How can a small helical protein grip a surface where exposed hydrocarbon sits beside negative charges and bare loop backbone? That is the problem posed by the carrier domain of the non-reducing polyketide synthase PKS16 from Cladonia grayi. Covering its oily side chains also risks stripping water from their polar neighbours.

Target sequence: PEEPDVVNVLMSIIAREVGIQESEIQLSTPFAEIGVDSLLTISILDALKTEIGMNLSANFFHDHPTFADVQKALGAAP

Starting design, a 93-residue minibinder: SEARERLRRRLAEVLEEARESLREAVEAARSREELAEVRKEQQRQRKPIAELLGELGEEALPEVIRYLREGNRVLQERLREIEREEAARRGEQ

A model of the two together, with the target as the first chain:
Amino acid sequence: PEEPDVVNVLMSIIAREVGIQESEIQLSTPFAEIGVDSLLTISILDALKTEIGMNLSANFFHDHPTFADVQKALGAAP
Amino acid sequence: SEARERLRRRLAEVLEEARESLREAVEAARSREELAEVRKEQQRQRKPIAELLGELGEEALPEVIRYLREGNRVLQERLREIEREEAARRGEQ
């Protein structure tokens, strides 16, 4: 059985919280360019915690500014 | 305190005004491009909200988060309506 793709789930949640469609998000597009600011970061982190139990730091999207960066951070674990 | 009460009332007023403005703009939008402009205006309105949240702190978080989610829900629903209208014109004509 395959593991859930956490990046796809995160992409879906981010698109919902930002108010855009997933098709509008490119893996290389910075979160800031799609409108993720400090307020939306709070909303996204809350949704990740509430819906899938994922607790990311408040600096996570600053430290990993694109979906490609997030994929690398979450999907490249040894 | 009286200062924090004033900030709470100011936040409520800003959020109510932003919500009403968004609803009217979304209802008027007829295309993907017009809705994108509405989204940009919503983003600009978030700045005074962020300033008030900074003043009030975590007590204001639930209200601000609720506002953000409601706004995004309204935008997404309108986008789906526009897409259905476009598909209907293309598929039925």

Every verdict on binding comes from a prediction, and structures and outcomes alike are computed, not measured. Each round makes substitutions in the parent sequence, meaning the best design so far. Target residues are always marked as such; all others belong to the binder.

## Round 1

Problem: In helix 2, A50 rests against target L39. In helix 3, R69 forms salt bridges with target E17 and D46 and hydrogen-bonds to the backbone of target S43. What do A50→W and R69→N do to the strength of the complex?

Solution: They are predicted to weaken it greatly, and the parent sequence stays. No reliable bound arrangement emerges. Short, neutral asparagine probably cannot bridge the acids, and tryptophan may crowd the leucine, but the effects cannot be separated.

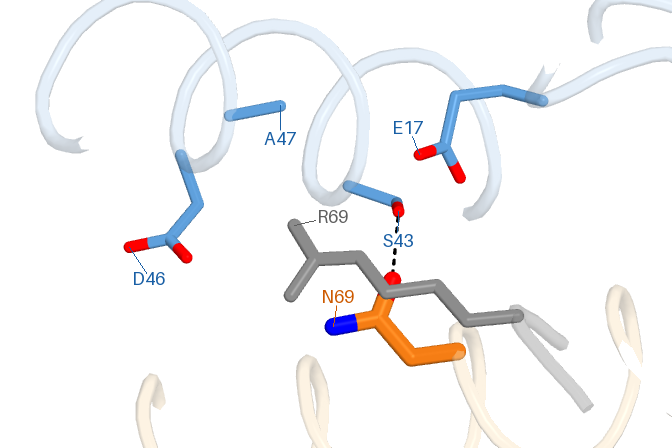
R69→N is shown with target E17, S43 and D46, with the old side chain gray, the new one orange and target residues blue. These views use one predicted model apiece and draw its polar contacts as dashes; a bond that most other predictions lack is treated as absent in the text.

## Round 2

Problem: R69 bridges target E17 and D46. One turn along helix 3, N72 hydrogen-bonds to the backbone of target E17 and lies against target G19. Is binding lost with R69→T and N72→D?

Solution: Yes, predicted binding declines sharply, and both are discarded. The binder cannot be placed with confidence. Removing a positive charge while adding a negative one plausibly suits this acidic patch poorly.

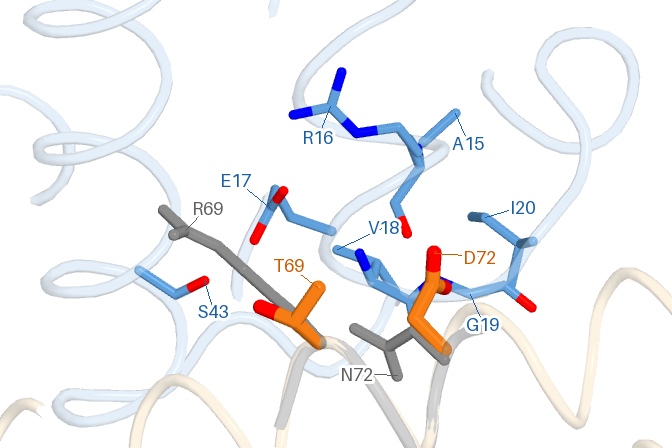
R69→T and N72→D are overlaid on the parent pose near target E17, G19 and S43.

## Round 3

Problem: I49 in helix 2 touches target L39. In helix 3, Y67 has no steady partner, while Q76 lies against target G19 and I20, hydrogen-bonding to the latter's backbone. Would I49→V, Y67→Q and Q76→D tighten or loosen the grip on the target?

Solution: Loosen it, by prediction, so the parent sequence stands. There is no trustworthy pose to inspect. Aspartate cannot donate a hydrogen bond as glutamine can, and its charge may be awkward against the loop, though any of the substitutions could contribute.

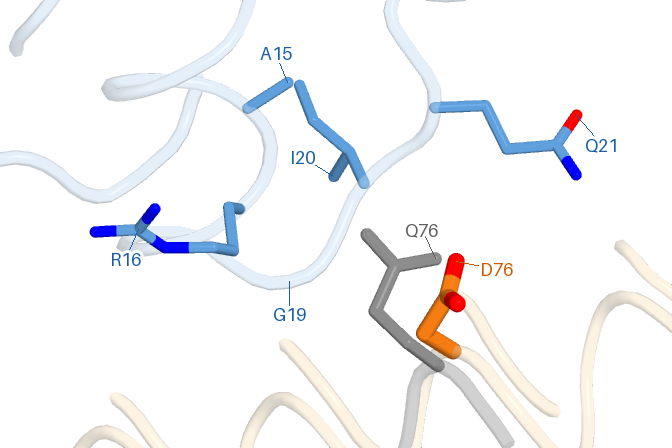
Q76→D is shown with target G19, I20 and Q21.

## Round 4

Problem: L53 in helix 2 grazes target L39 and I42, and Y67 in helix 3 makes no lasting target contact. Are L53→A and Y67→H a good or bad idea for binding?

Solution: A good idea: predicted affinity rises, and both enter the parent sequence. A53 still grazes target L39, H67 has no steady partner, and L68 loses its contact with target L40. These contacts do not explain the gain.

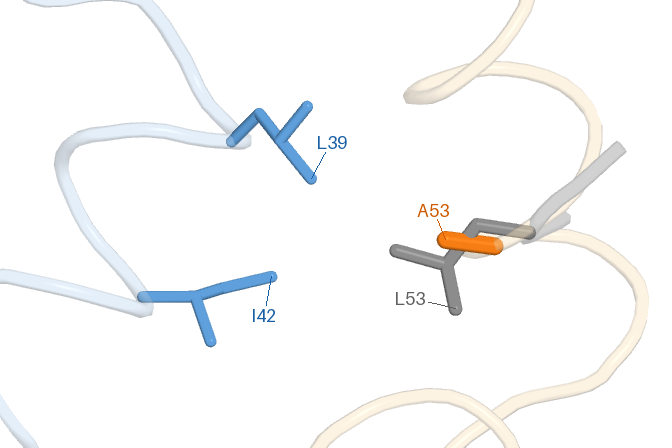
L53→A is shown with target L39 and I42.

## Round 5

Problem: In helix 2, R39 hydrogen-bonds to the backbone of target G19. R46 pairs with target D37, hydrogen-bonds to the backbone of target G35 and lies across target L39 and L40. E83 in helix 3 skims target Q21. How does a variant with R39→Q, R46→K and E83→L compare with the parent sequence?

Solution: It is expected to underperform by a wide margin and is dropped. Its placement is uncertain. Lysine keeps the charge but lacks arginine's broad, flat tip, which may matter at position 46; the other substitutions may also cost something.

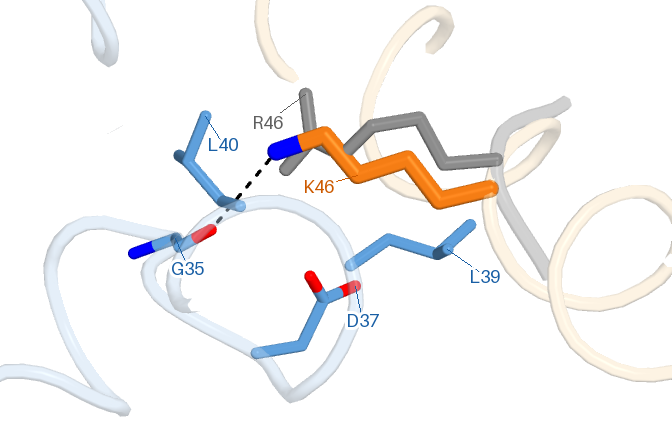
R46→K is shown with target G35, D37, L39 and L40.

## Round 6

Problem: A53 only brushes target L39, as L79 in helix 3 does target Q21. Are A53→V and L79→Y bad news for binding?

Solution: No, the prediction is good news, and both are kept. V53 now sits firmly against target L39, while Y79 still only brushes target Q21. Valine's extra methyl groups may fill space beside the leucine, although it is not tested alone.

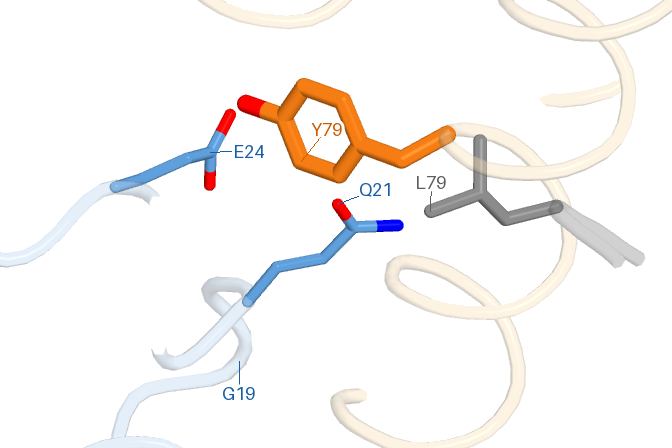
L79→Y is shown with target G19, Q21 and E24.

## Round 7

Problem: In helix 2, R32 has no steady target contact, and R39 now lightly touches target V18, G19 and I20. What do R32→A and R39→D do to the strength of the complex?

Solution: They weaken the modelled complex greatly, and neither is kept. Neither new residue holds a target contact. So little contact is lost that charge seems a likelier cause: both substitutions make the binder more negative against an acidic target.

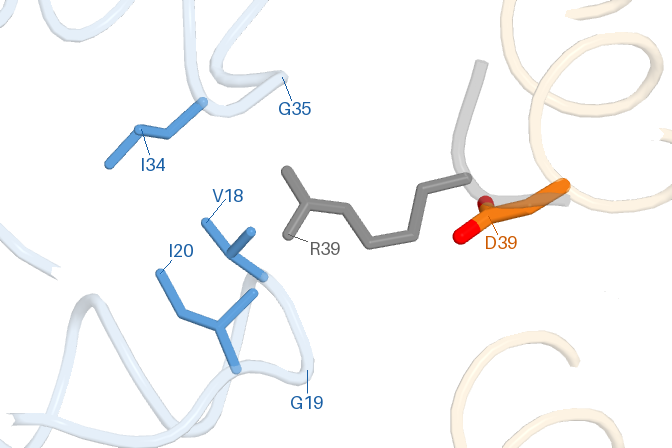
R39→D is shown with target V18, G19 and I20.

## Round 8

Problem: R39 skims target V18 through I20, while N72 hydrogen-bonds to the backbone of target E17 and rests on target G19. Is binding lost with R39→F and N72→E?

Solution: Yes, computed binding falls steeply, leaving the parent sequence unchanged. No dependable pose is found. Glutamate probably cannot replace asparagine as a donor to the backbone, and the pair again shifts the binder toward negative charge.

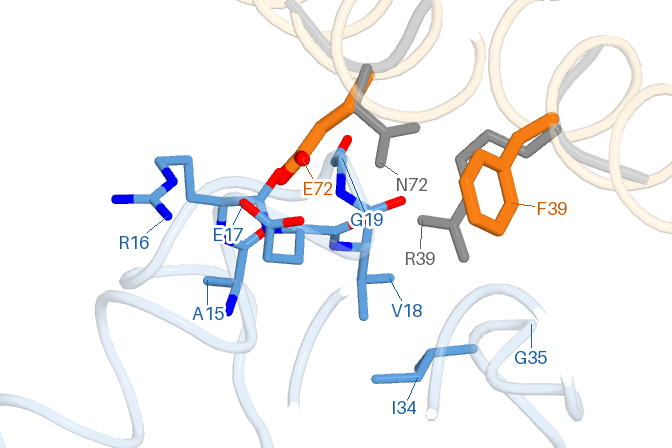
R39→F and N72→E are overlaid on the parent pose near target E17, V18, G19 and G35.

## Round 9

Problem: In helix 2, A50 contacts target L39, whereas L52 has no regular target partner. Would A50→G and L52→A tighten or loosen the grip?

Solution: Loosen it, the prediction says, so both are set aside. G50 hardly reaches target L39, and A52 remains without a partner. Losing alanine's methyl group probably thins the hydrophobic contact, and either substitution could make the binder's fold less stable.

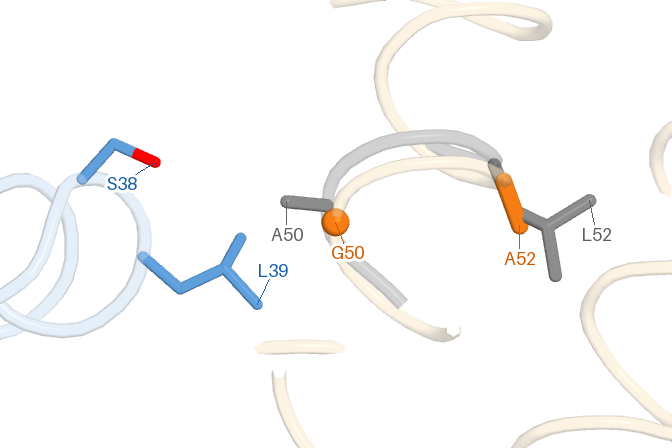
A50→G and L52→A are shown with target S38 and L39.

## Round 10

Problem: Q43 in helix 2 lies against target G35, and R46 engages target G35, D37, L39 and L40. Are Q43→V and R46→M a good or bad idea for binding?

Solution: A bad idea: predicted binding drops heavily, and the parent sequence remains. The variant has no convincing docked position. Methionine offers a long hydrophobic chain but cannot form arginine's salt bridge, a plausible cost alongside any from valine.

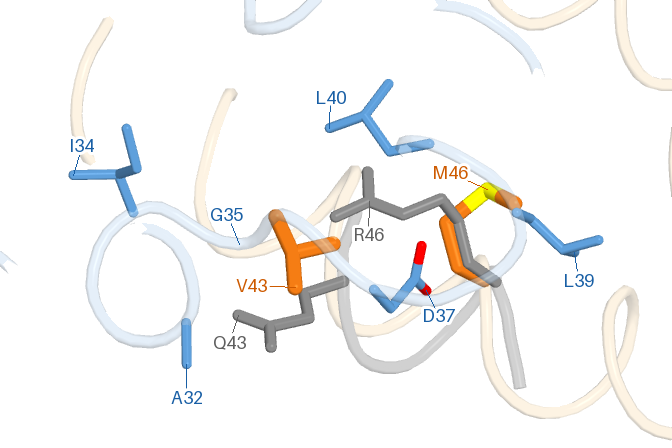
Q43→V and R46→M are shown with target G35, D37, L39 and L40.

## Round 11

Problem: Late in helix 3, Y79 grazes target Q21, and R80 has no stable target contact. How does a variant with Y79→F and R80→T compare with the parent sequence?

Solution: It is predicted to outperform the parent sequence and replaces it. F79 settles against target Q21 and E24, T80 hydrogen-bonds to target Q21, and Q76 gains a backbone hydrogen bond with that same residue. Together, the smaller side chains may let the helix fit the loop more closely.

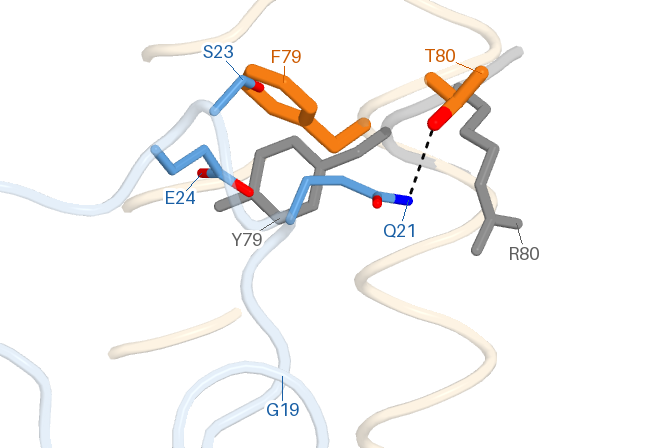
Y79→F and R80→T are shown with target Q21, S23 and E24.

## Round 12

Problem: E20 in helix 1 has no steady target contact, and L75 in helix 3 just reaches target G19. Are E20→A and L75→I bad news for binding?

Solution: Yes, predicted binding is weaker, and the pair is dropped. Neither new residue keeps a target contact. L68 loses contact with target L40, N72 with target V18, and Q76 its hydrogen bond to the backbone of target I20. Helix 3 may shift, though which substitution is responsible is unclear.

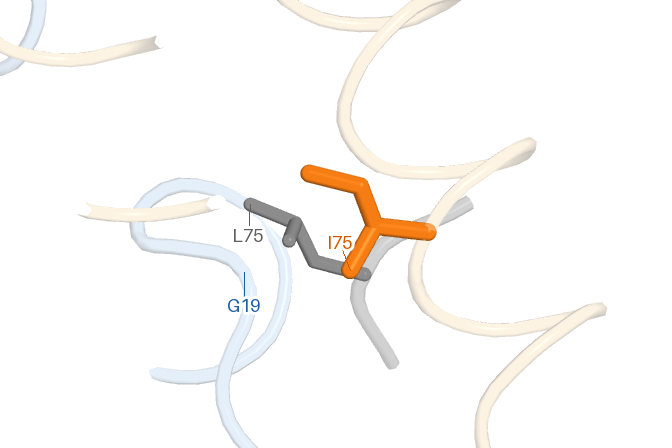
L75→I is shown with target G19.

## Round 13

Problem: R46 pairs with target D37 and covers target L39 and L40. R69 bridges target E17 and D46 but lies near the like charge of target R16. What do R46→Y and R69→K do to the strength of the complex?

Solution: They are expected to weaken it severely and are not retained. No pose is reliable enough to read. Tyrosine removes a positive charge, and lysine may not span the acids as arginine does; either could account for the decline.

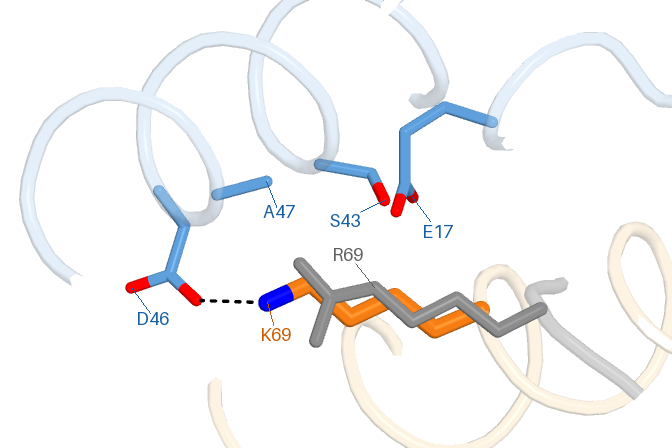
R69→K is shown with target E17, S43 and D46.

## Round 14

Problem: N72 and Q76 follow the target stretch from R16 to Q21, making backbone hydrogen bonds, and F79 rests on target Q21 and E24. Is binding lost with N72→I, Q76→T and F79→M?

Solution: Yes, modelled binding declines, and the parent sequence holds. I72 touches target V18 without a hydrogen bond, T76 merely grazes target G19, and M79 has no steady partner. Q43 and R46 also lose some packing. New contacts from R39 and I65 apparently cannot offset the poorer fit along the loop.

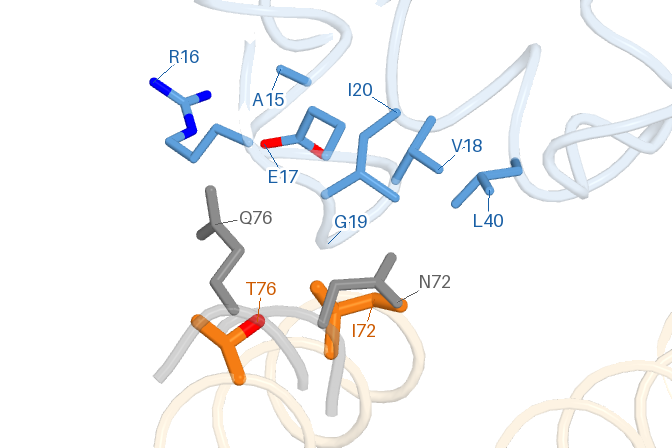
N72→I and Q76→T are shown with target E17, V18, G19 and I20.

## Round 15

Problem: In helix 3, V74 has no steady target partner, and L75 brushes target G19. Q76 touches target R16, G19 and I20, with backbone hydrogen bonds involving target I20 and Q21. Would V74→R, L75→I and Q76→V tighten or loosen the grip?

Solution: Tighten it, by prediction, and all three join the parent sequence. V76 gives up the hydrogen bonds but nestles against target G19, I20 and Q21. R74 has no steady contact, I75 still brushes target G19, and N72 loses contact with target V18. Valine's compact fit or the added positive charge may help. Since L75→I also appears in round 12, it is no guarantee of improvement.

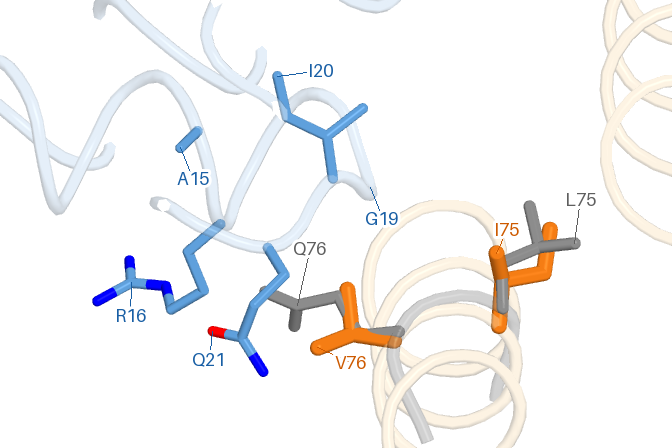
L75→I and Q76→V are shown with target G19, I20 and Q21.

## Round 16

Problem: Q43 touches target G35, and V76 sits against target G19, I20 and Q21. Are Q43→R and V76→D a good or bad idea for binding?

Solution: A bad idea: computed binding drops sharply, and both are rejected. R43 still touches target G35. D76 trades valine's packing for a hydrogen bond to target Q21, while T80 loses its bond to that residue and F79 loses contact with target E24. As in round 3, aspartate seems poorly suited here, perhaps because burying its charge is costly.

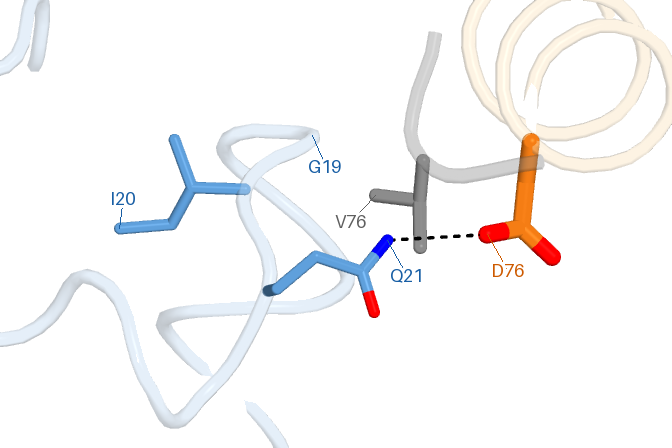
V76→D is shown with target G19, I20 and Q21.

## Round 17

Problem: R46 bonds to target G35 and D37 while lying against target D37, L39 and L40. I49 also contacts target L39. How does a variant with R46→K and I49→V compare with the parent sequence?

Solution: It is predicted to underperform greatly and is not adopted. K46 keeps the hydrogen bond and salt bridge but loses arginine's packing. V49 still meets target L39, and I65 and N72 gain contacts with target S43 and V18, respectively. Charge alone therefore seems insufficient at position 46, though the smaller V49 may share the blame.

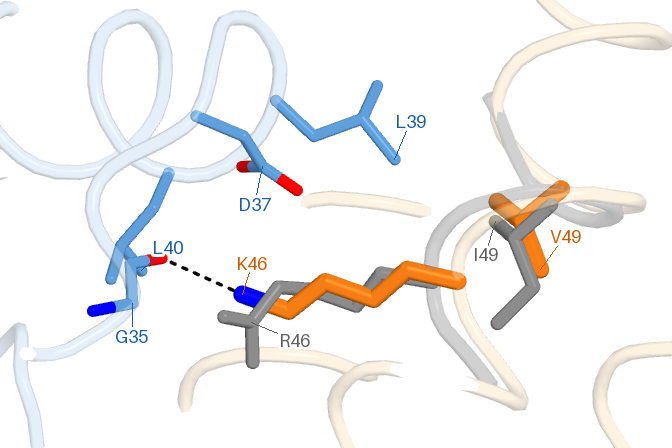
R46→K and I49→V are shown with target G35, D37, L39 and L40.

## What this target wants

The best design comes from round 15, with a confidently modelled interface and far better predicted binding than the start. Its net substitutions are L53→V, Y67→H, V74→R, L75→I, Q76→V, L79→F and R80→T.

Final sequence: SEARERLRRRLAEVLEEARESLREAVEAARSREELAEVRKEQQRQRKPIAELVGELGEEALPEVIRHLREGNRRIVERFTEIEREEAARRGEQ

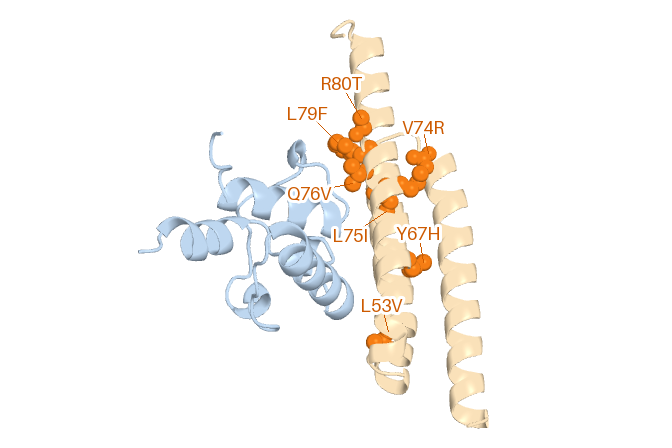
The final complex is shown with the target pale blue, the binder pale orange and side chains that differ from the start as orange spheres.

The predictions favor arginine at binder positions 46 and 69. R46 combines a salt bridge to target D37 with cover for target L39 and L40, while R69 spans target E17 and D46. They also favor aliphatic side chains around target L39, supplied by I49, A50, V53, V64 and L68, with L61 and I65 extending the contact to target I42 and D46.

Along the target loop from G19 to Q21, the favored set is a neutral hydrogen-bonding N72, a compact V76, an aromatic F79 and a small polar T80. R39 completes it, bonding to the backbone of target G19 and pairing with target E24.

Because substitutions always come in groups, each individual preference is an inference. Taken together, the predictions favor avoiding acids at binder positions 39, 72 and 76, glycine or tryptophan at 50, and replacements for R46 or R69, even lysine.